# Designing a nanobody against RNA polymerase subunit omega

A leucine flanked by serine and glutamates sits in a long loop of the target, DNA-directed RNA polymerase subunit omega from Verrucomicrobiota, offering a hydrophobic handle in polar surroundings.

Target sequence: MRDDYLKEAQKVINDPNVLINVVSRRVKQLRHGNRPLVESLEKLAPEDIALREIIEGKISHELAVIK

Starting nanobody: QVQLVESGGGLVQAGGSLRLSCAVSGRPVSRLEVGWFRQAPGKEREFVAGISSKTGFTYVADSAKGRFTISRDNAKNSVYLQMDSLKPEDTALYYCAAYEPPSRGETVGSESNFYWGQGTQVTVSS

A model of the two together, with the target as the first chain:
């Protein structure tokens, strides 16, 4: 898990418990074959894909809570 | 028919700076995922920095974090890599790379879909 992505994602989702829940739910979706919502020339682990999706405004805690 | 032309490489002392340029033709740079890779002798090519076509989000490899900055100038159809605090380990052939993200429904990131420049040499001496 990249510390720089974690720091940036915390600016979007301030509560660390909410942030961890969003990332965990999105990682499960990605591992089940759901398509990444961000583009990257760098290969990223699913955790870092989820963090990038939060940073770039592609997912929110509302989506993770509801689903 | 995307073409990428790198420039700005050269010889520099450790601690110095260089600015690499990637001139893009054949497509507006704003439609491309663009970034930099590098390859040192005897090593595999590695990612250095990228800029997202859709959001403009910039991202760098861990080895370049805090030292390298990528930027894009749409008016000049170019992408830049500002390299500061250069180290001998940064010595490599630096390539500009790009691909056009699919408009809908496809995953990207395959090297077979990339456009590549010829490379520009960066040599950092002690």
């Amino acid at each position: 898990m990249r510390d720089d992505y974690l720091k940036e994602a915390q600016k979007v989702i301030n509560d660390p418990n909410v942030l961890i829940n969003v990332v965990s739910r999105r990682v499960k979706q990605l591992r089940h074959g759901n398509r990444p919502l961000v583009e990257s020339l760098e290969k990223l682990a699913p955790e870092d894909i989820a963090l990038r999706e939060i940073i770039e405004g592609k997912i929110s805690h509302e989506l993770a809570v509801i689903k | 028919q995307v073409q990428l032309v790198e420039s700005g490489g050269g010889l520099v002392q450790a601690g110095g700076s260089l600015r690499l340029s990637c001139a893009v033709s054949g497509r507006p740079v704003s439609r491309l995922e663009v970034g930099w890779f590098r390859q040192a002798p005897g090593k595999e090519r590695e990612f250095v920095a990228g800029i997202s076509s859709k959001t403009g989000f910039t991202y760098v490899a861990d080895s370049a974090k805090g030292r390298f900055t990528i930027s894009r100038d749409n008016a000049k159809n170019s992408v830049y890599l500002q390299m500061d605090s250069l180290k001998p380990e940064d010595t490599a052939l630096y390539y500009c790379a790009a691909y056009e993200p699919p408009s809908r429904g496809e995953t990207v990131g395959s090297e077979s879909n990339f456009y590549w420049g010829q490379g520009t040499q960066v040599t950092v001496s002690s």

That leucine is L41. At the start, binder residues E33, F37, F47, Y99 and F114 surround it, while the binder's F57 and Y59 lie against target helix residues including Y5 and R52. Numbering runs sequentially along each chain, without an antibody scheme. All structures and binding effects here are computed, not measured. Each variant is made from, and compared with, the best design so far.

1. Q: What does Y59R, in CDR2, do to binding? A: It is predicted to impair binding. The tyrosine rests against target Y5, S40, E42 and R52 and hydrogen-bonds to the backbone of L41. With arginine, the complex cannot be placed reliably. Losing the ring and bringing a positive charge near target R52 are both plausible causes.

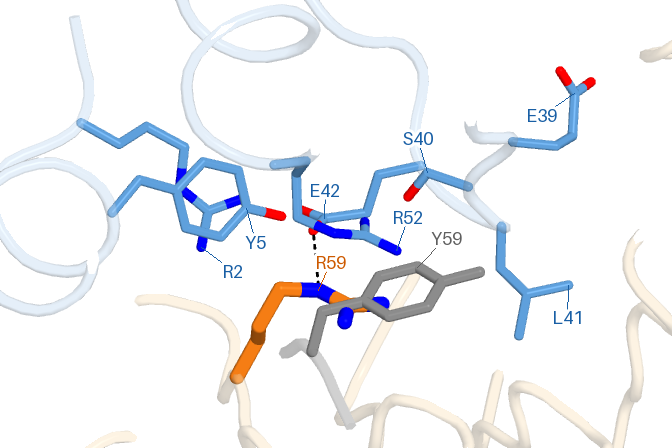
Y59R near target Y5, L41 and R52, with the old side chain gray, the new one orange and target residues blue. Dashes in these pictures mark polar contacts in a single prediction; the discussion ignores those that don't recur across predictions.

2. Q: How does G105Q, in CDR3, fare? A: Predicted binding is about the same, and the mutation is not kept. Neither glycine nor glutamine makes lasting contact with the target, so the added amide apparently has no partner.

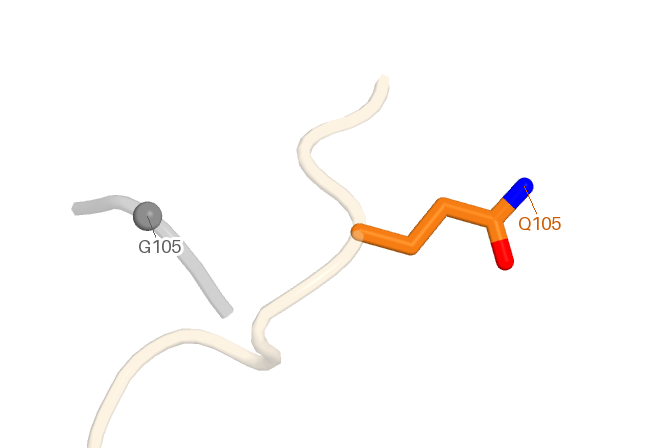
G105Q, with the old binder laid onto the new pose and no target residue close enough to draw.

3. Q: What follows from S52Y, in CDR2? A: The variant is predicted to bind more weakly. The serine only grazes target E56, yet tyrosine leaves the binding geometry uncertain. There may be too little room here for a ring.

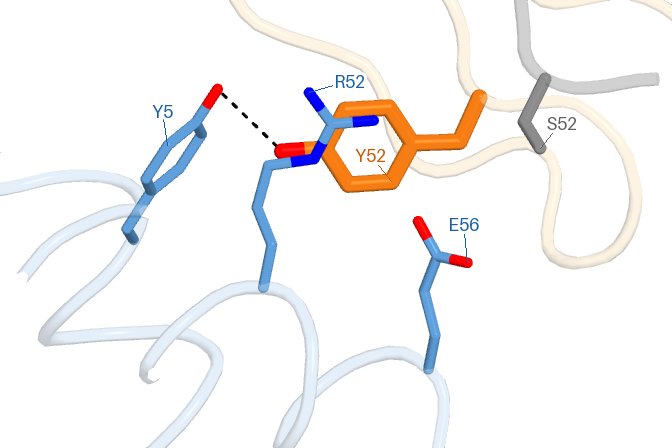
S52Y with target Y5, R52 and E56.

4. Q: What is the effect of P101R, in CDR3? A: Predicted binding hardly changes, so proline stays. Proline lies against target E39. Arginine forms a salt bridge with that glutamate but also approaches the positive target R35, while binder Y99 loses its contacts with E39 and L41. The gains and costs may cancel.

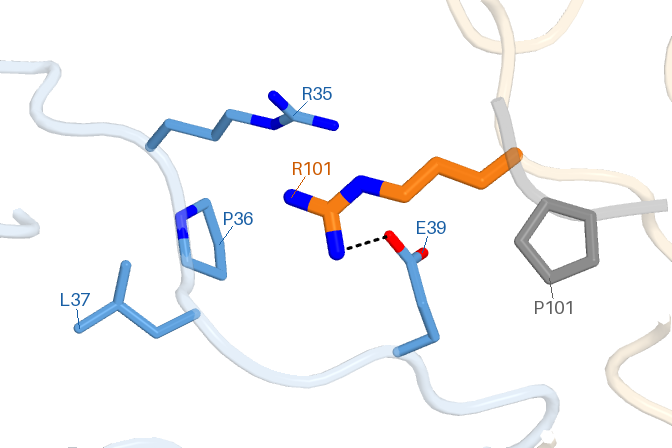
P101R with target R35, P36, L37 and E39.

5. Q: How does Y59W, in CDR2, compare? A: It is predicted to bind much more weakly. No dependable arrangement emerges to replace the tyrosine's packing and its hydrogen bond to target L41. Tryptophan is aromatic too, but its larger ring and differently placed donor probably do not suit this spot.

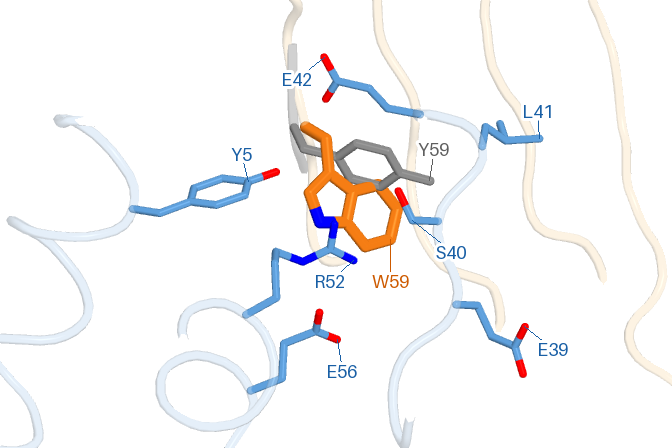
Y59W laid onto the earlier design's pose, with target Y5, S40, L41 and R52.

6. Q: What happens with Y99G, in CDR3? A: This mutation is predicted to improve binding and is carried forward. The tyrosine hydrogen-bonds to target E39 and presses on L41, whereas glycine scarcely reaches L41. Elsewhere, binder S52 now meets E39, and binder E33 bonds to the backbone of target S40, though it also nears the like-charged E39. Removing the bulky ring may let the target loop settle more favorably.

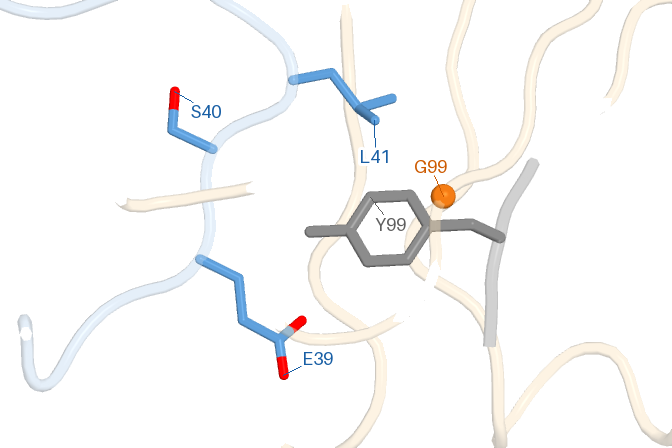
Y99G with target E39, S40 and L41.

7. Q: What does T107N, in CDR3, do? A: It leaves predicted binding about level and is not kept. Threonine touches target P36, S40 and I49 and bonds to the S40 backbone, while asparagine holds no consistent contact. Its binder neighbors may compensate, as V108 reaches I49 and G109 gains a backbone hydrogen bond with S40.

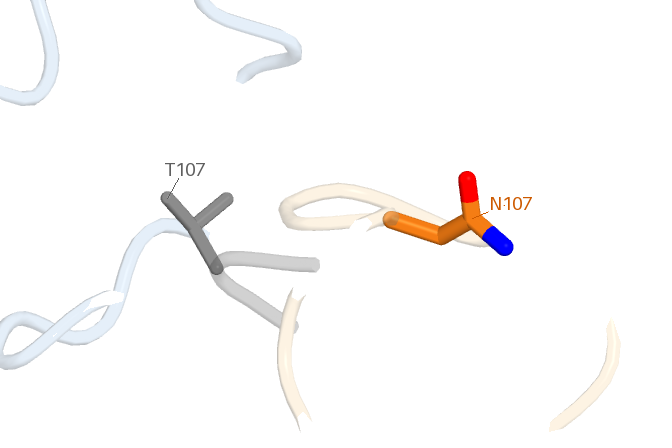
T107N, with the old binder laid onto the new pose and no target residue within drawing range.

8. Q: How do S52P in CDR2 and F114A in CDR3 fare together? A: The pair is predicted to impair binding severely. Beforehand, S52 contacts target E39 and F114 contacts L41; afterwards, the model finds no trustworthy placement. Proline may distort CDR2 and alanine may uncover the leucine, but their effects cannot be separated.

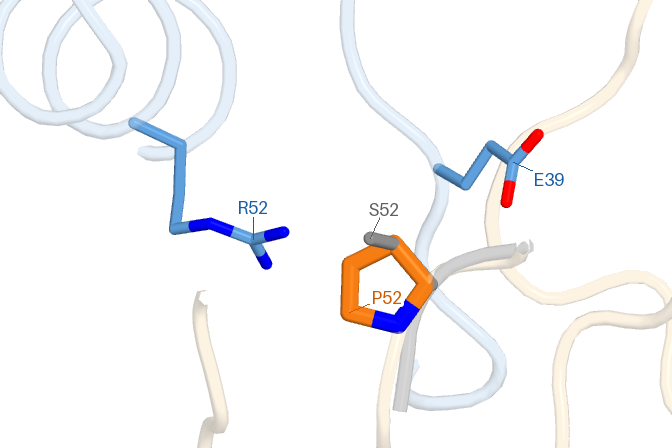
S52P with target E39 and R52.

9. Q: What comes of combining V34A in CDR1 with E106G in CDR3? A: The variant is predicted to bind more tightly, and both mutations are kept. Position 34 only brushes target L41 either way. Where E106 hardly meets target P36, G106 forms a hydrogen bond with it, backbone to backbone. Binder T107 pairs similarly with target V38, the backbone of binder R104 bonds to target R35, and binder D62 reaches target R2. Glycine's flexibility may help CDR3 align with the target loop, although neither mutation is tested alone.

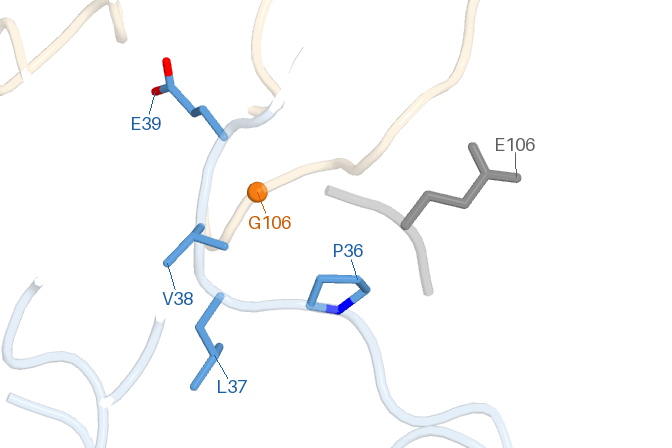
E106G with target P36, L37, V38 and E39, the old binder laid onto the new pose.

10. Q: What about S53Y in CDR2 with V108M in CDR3? A: Together they are predicted to impair binding. S53 hydrogen-bonds to target E39 through both side chain and backbone, whereas tyrosine merely leans on it. V108 nestles among target P36, S40, K43, L44 and I49, whereas methionine meets only E39 and S40. New hydrogen bonds from binder S52 and T55 to target E56 apparently fail to compensate. Either mutation could be responsible.

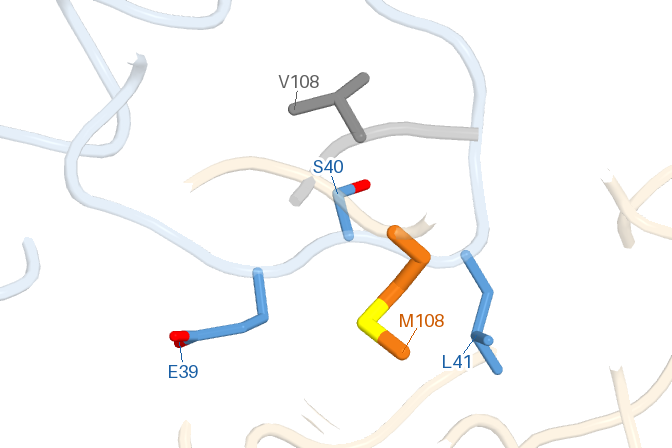
V108M with target E39, S40 and L41, the old binder laid onto the new pose.

11. Q: How does V29L, in CDR1, affect binding? A: It is predicted to improve binding and joins the best design so far. Neither residue makes sustained contact with the target, and the only change elsewhere is that binder E33 stops packing against target E39. The contacts do not clearly explain this gain.

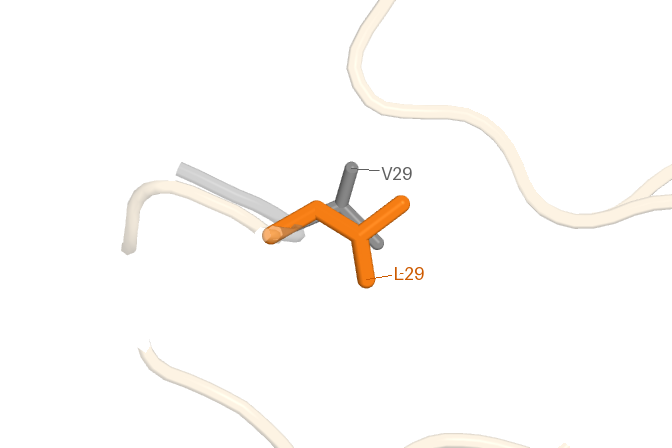
V29L, with no target residue near enough to show.

12. Q: What results from G106H, in CDR3? A: The variant is predicted to bind more weakly. Histidine reaches target L30 but gives up the backbone bond to P36, and binder T107 loses its backbone bonds to target V38 and S40. A new side-chain contact seems a poor trade for that pairing.

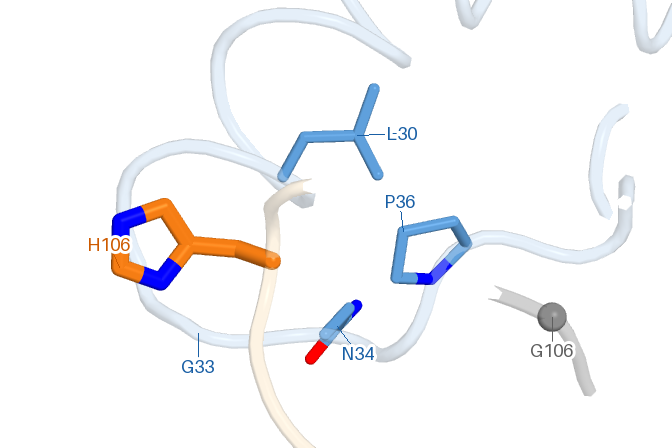
G106H with target L30, G33, N34 and P36, the old binder laid onto the new pose.

13. Q: What do Y59F in CDR2 and E111Y in CDR3 do together? A: They are predicted to impair binding greatly. Y59 contacts target S40 and R52 and bonds to the L41 backbone, while E111 only skims target K43. The variant has no reliable modelled position. The missing hydroxyl is a reasonable suspect, but this pair cannot establish that.

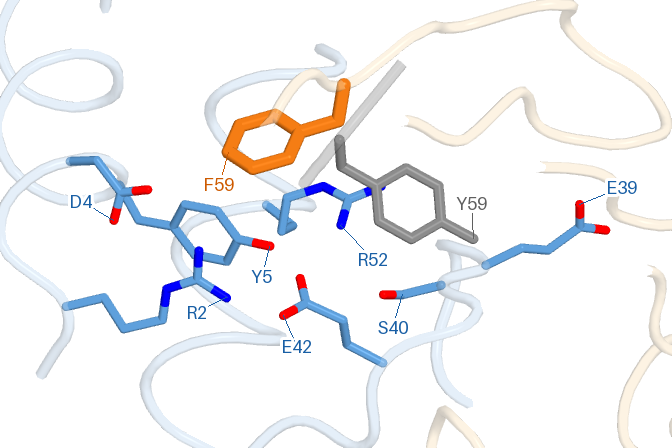
Y59F with target Y5, S40, E42 and R52.

14. Q: How does the CDR3 pair A97W and G106T fare? A: This variant is predicted to bind far more weakly. Tryptophan packs against target L41, which alanine hardly reaches. Threonine, however, loses glycine's bond to target P36, and binder T107 again lets go of V38 and S40. The resemblance to G106H suggests disrupted backbone pairing, though the tryptophan may contribute.

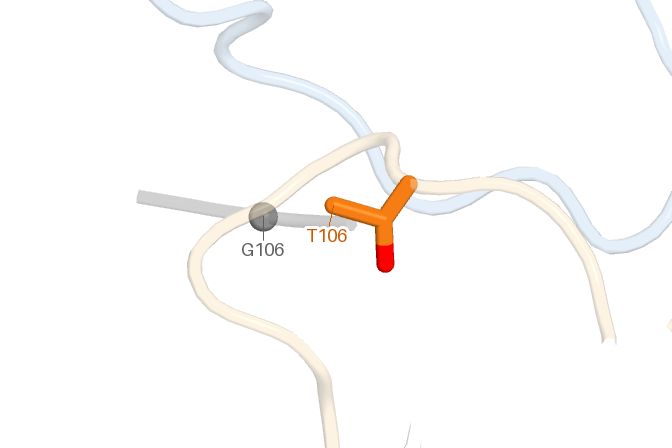
G106T, with the old binder laid onto the new pose and no target residue close enough to appear.

15. Q: What happens when G35R in CDR1 accompanies A97N in CDR3? A: Binding is predicted to be much weaker. Both original residues are small and lie just within reach of target L41, and their replacements yield no convincing complex. Larger polar groups may crowd the leucine's pocket, with each one's share unknown.

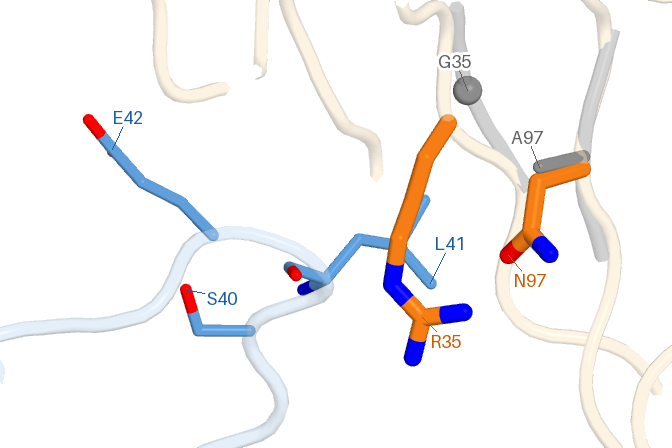
G35R and A97N laid onto the earlier design's pose, with target S40, L41 and E42.

16. Q: What is the effect of E33D, in CDR1? A: It is predicted to impair binding sharply. Both acids touch target L41 and sit near the like-charged E39, but the shorter aspartate also packs directly against E39. Binder S52 loses its contact with E39, and binder G106 and T107 lose their backbone bonds to target P36 and V38. Repositioning the charge may shift the target loop out of register.

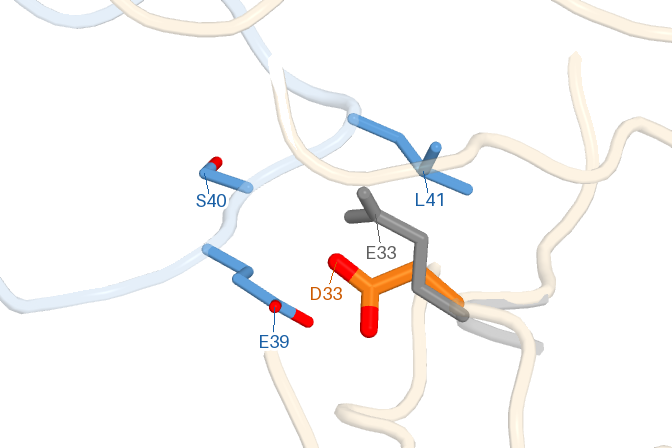
E33D with target E39, S40 and L41.

17. Q: How does G35E, in CDR1, compare? A: The variant is predicted to bind much more weakly. Glycine makes only glancing contact with target L41, and glutamate leaves the docking unresolved. Since variants with either charge here fare badly, limited space is a likelier explanation than the sign of the charge.

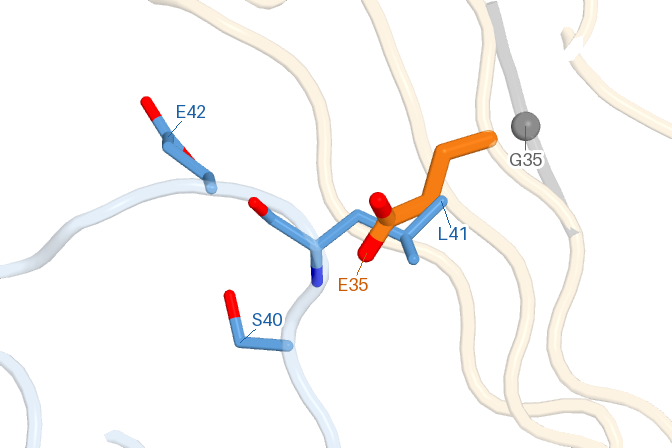
G35E laid onto the earlier design's pose, with target S40, L41 and E42.

18. Q: What does Y59F, in CDR2, do alone? A: It is predicted to impair binding severely. Phenylalanine lies against target Y5 and R52, but the S40 contact and the hydrogen bond to the L41 backbone disappear. Binder S52 and S53 also lose contacts with target E39, as does binder F57 with R52. Only a hydroxyl has been removed, which suggests that its bond helps position CDR2.

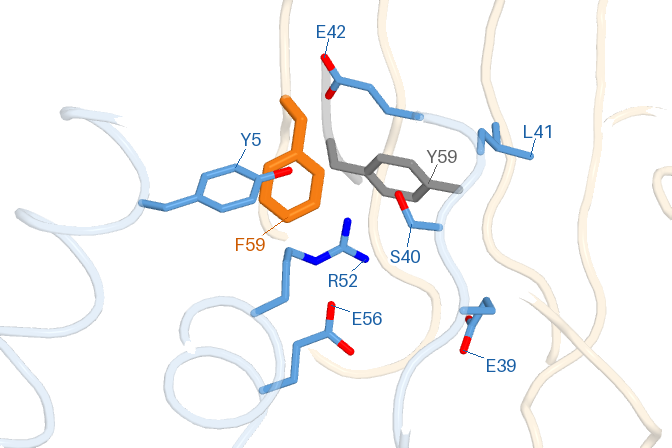
Y59F with target Y5, E39, S40, L41 and R52.

The best design overall carries V29L, V34A, Y99G and E106G. It is predicted to bind far more tightly than the starting nanobody, and its interface is modelled with confidence.

Final sequence: QVQLVESGGGLVQAGGSLRLSCAVSGRPLSRLEAGWFRQAPGKEREFVAGISSKTGFTYVADSAKGRFTISRDNAKNSVYLQMDSLKPEDTALYYCAAGEPPSRGGTVGSESNFYWGQGTQVTVSS

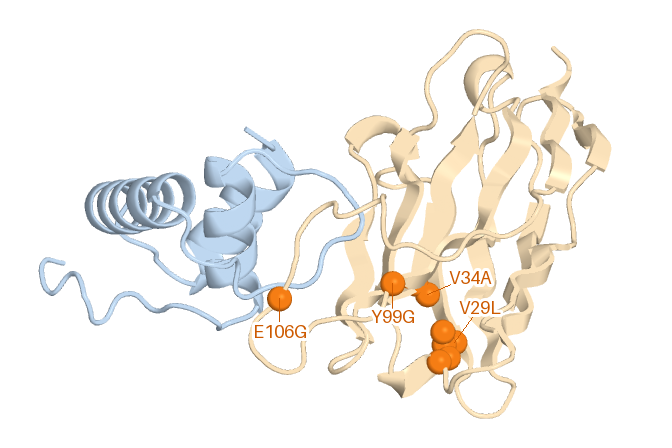
The whole final complex, with the target pale blue, the binder pale orange and side chains that differ from the start as orange spheres.

The predictions favor a binder that encloses target L41 and hydrogen-bonds to the backbone of its loop. The binder's aromatic F37, F47 and F114 provide the enclosure, together with glutamate at 33. Small residues suit the nearby positions: glycine at 35 and 99, and probably alanine at 97.

In CDR2, the predictions favor tyrosine at 59, whose hydroxyl bonds to the L41 backbone. Serines at 52 and 53 appear to suit target E39, while F57 covers target R52, I55 and E56. In CDR3, G106, T107 and G109 pair with the backbone of target P36, V38 and S40, and the compact V108 fits against target L44 and I49. Away from the interface, leucine is preferred to valine at binder position 29, for unclear reasons.

The predictions argue against removing the hydroxyl at 59, shortening the acid at 33, or adding bulk at 35, 52 or 106. A new side-chain contact is not expected to pay off when it costs the backbone hydrogen bonds that hold the target loop.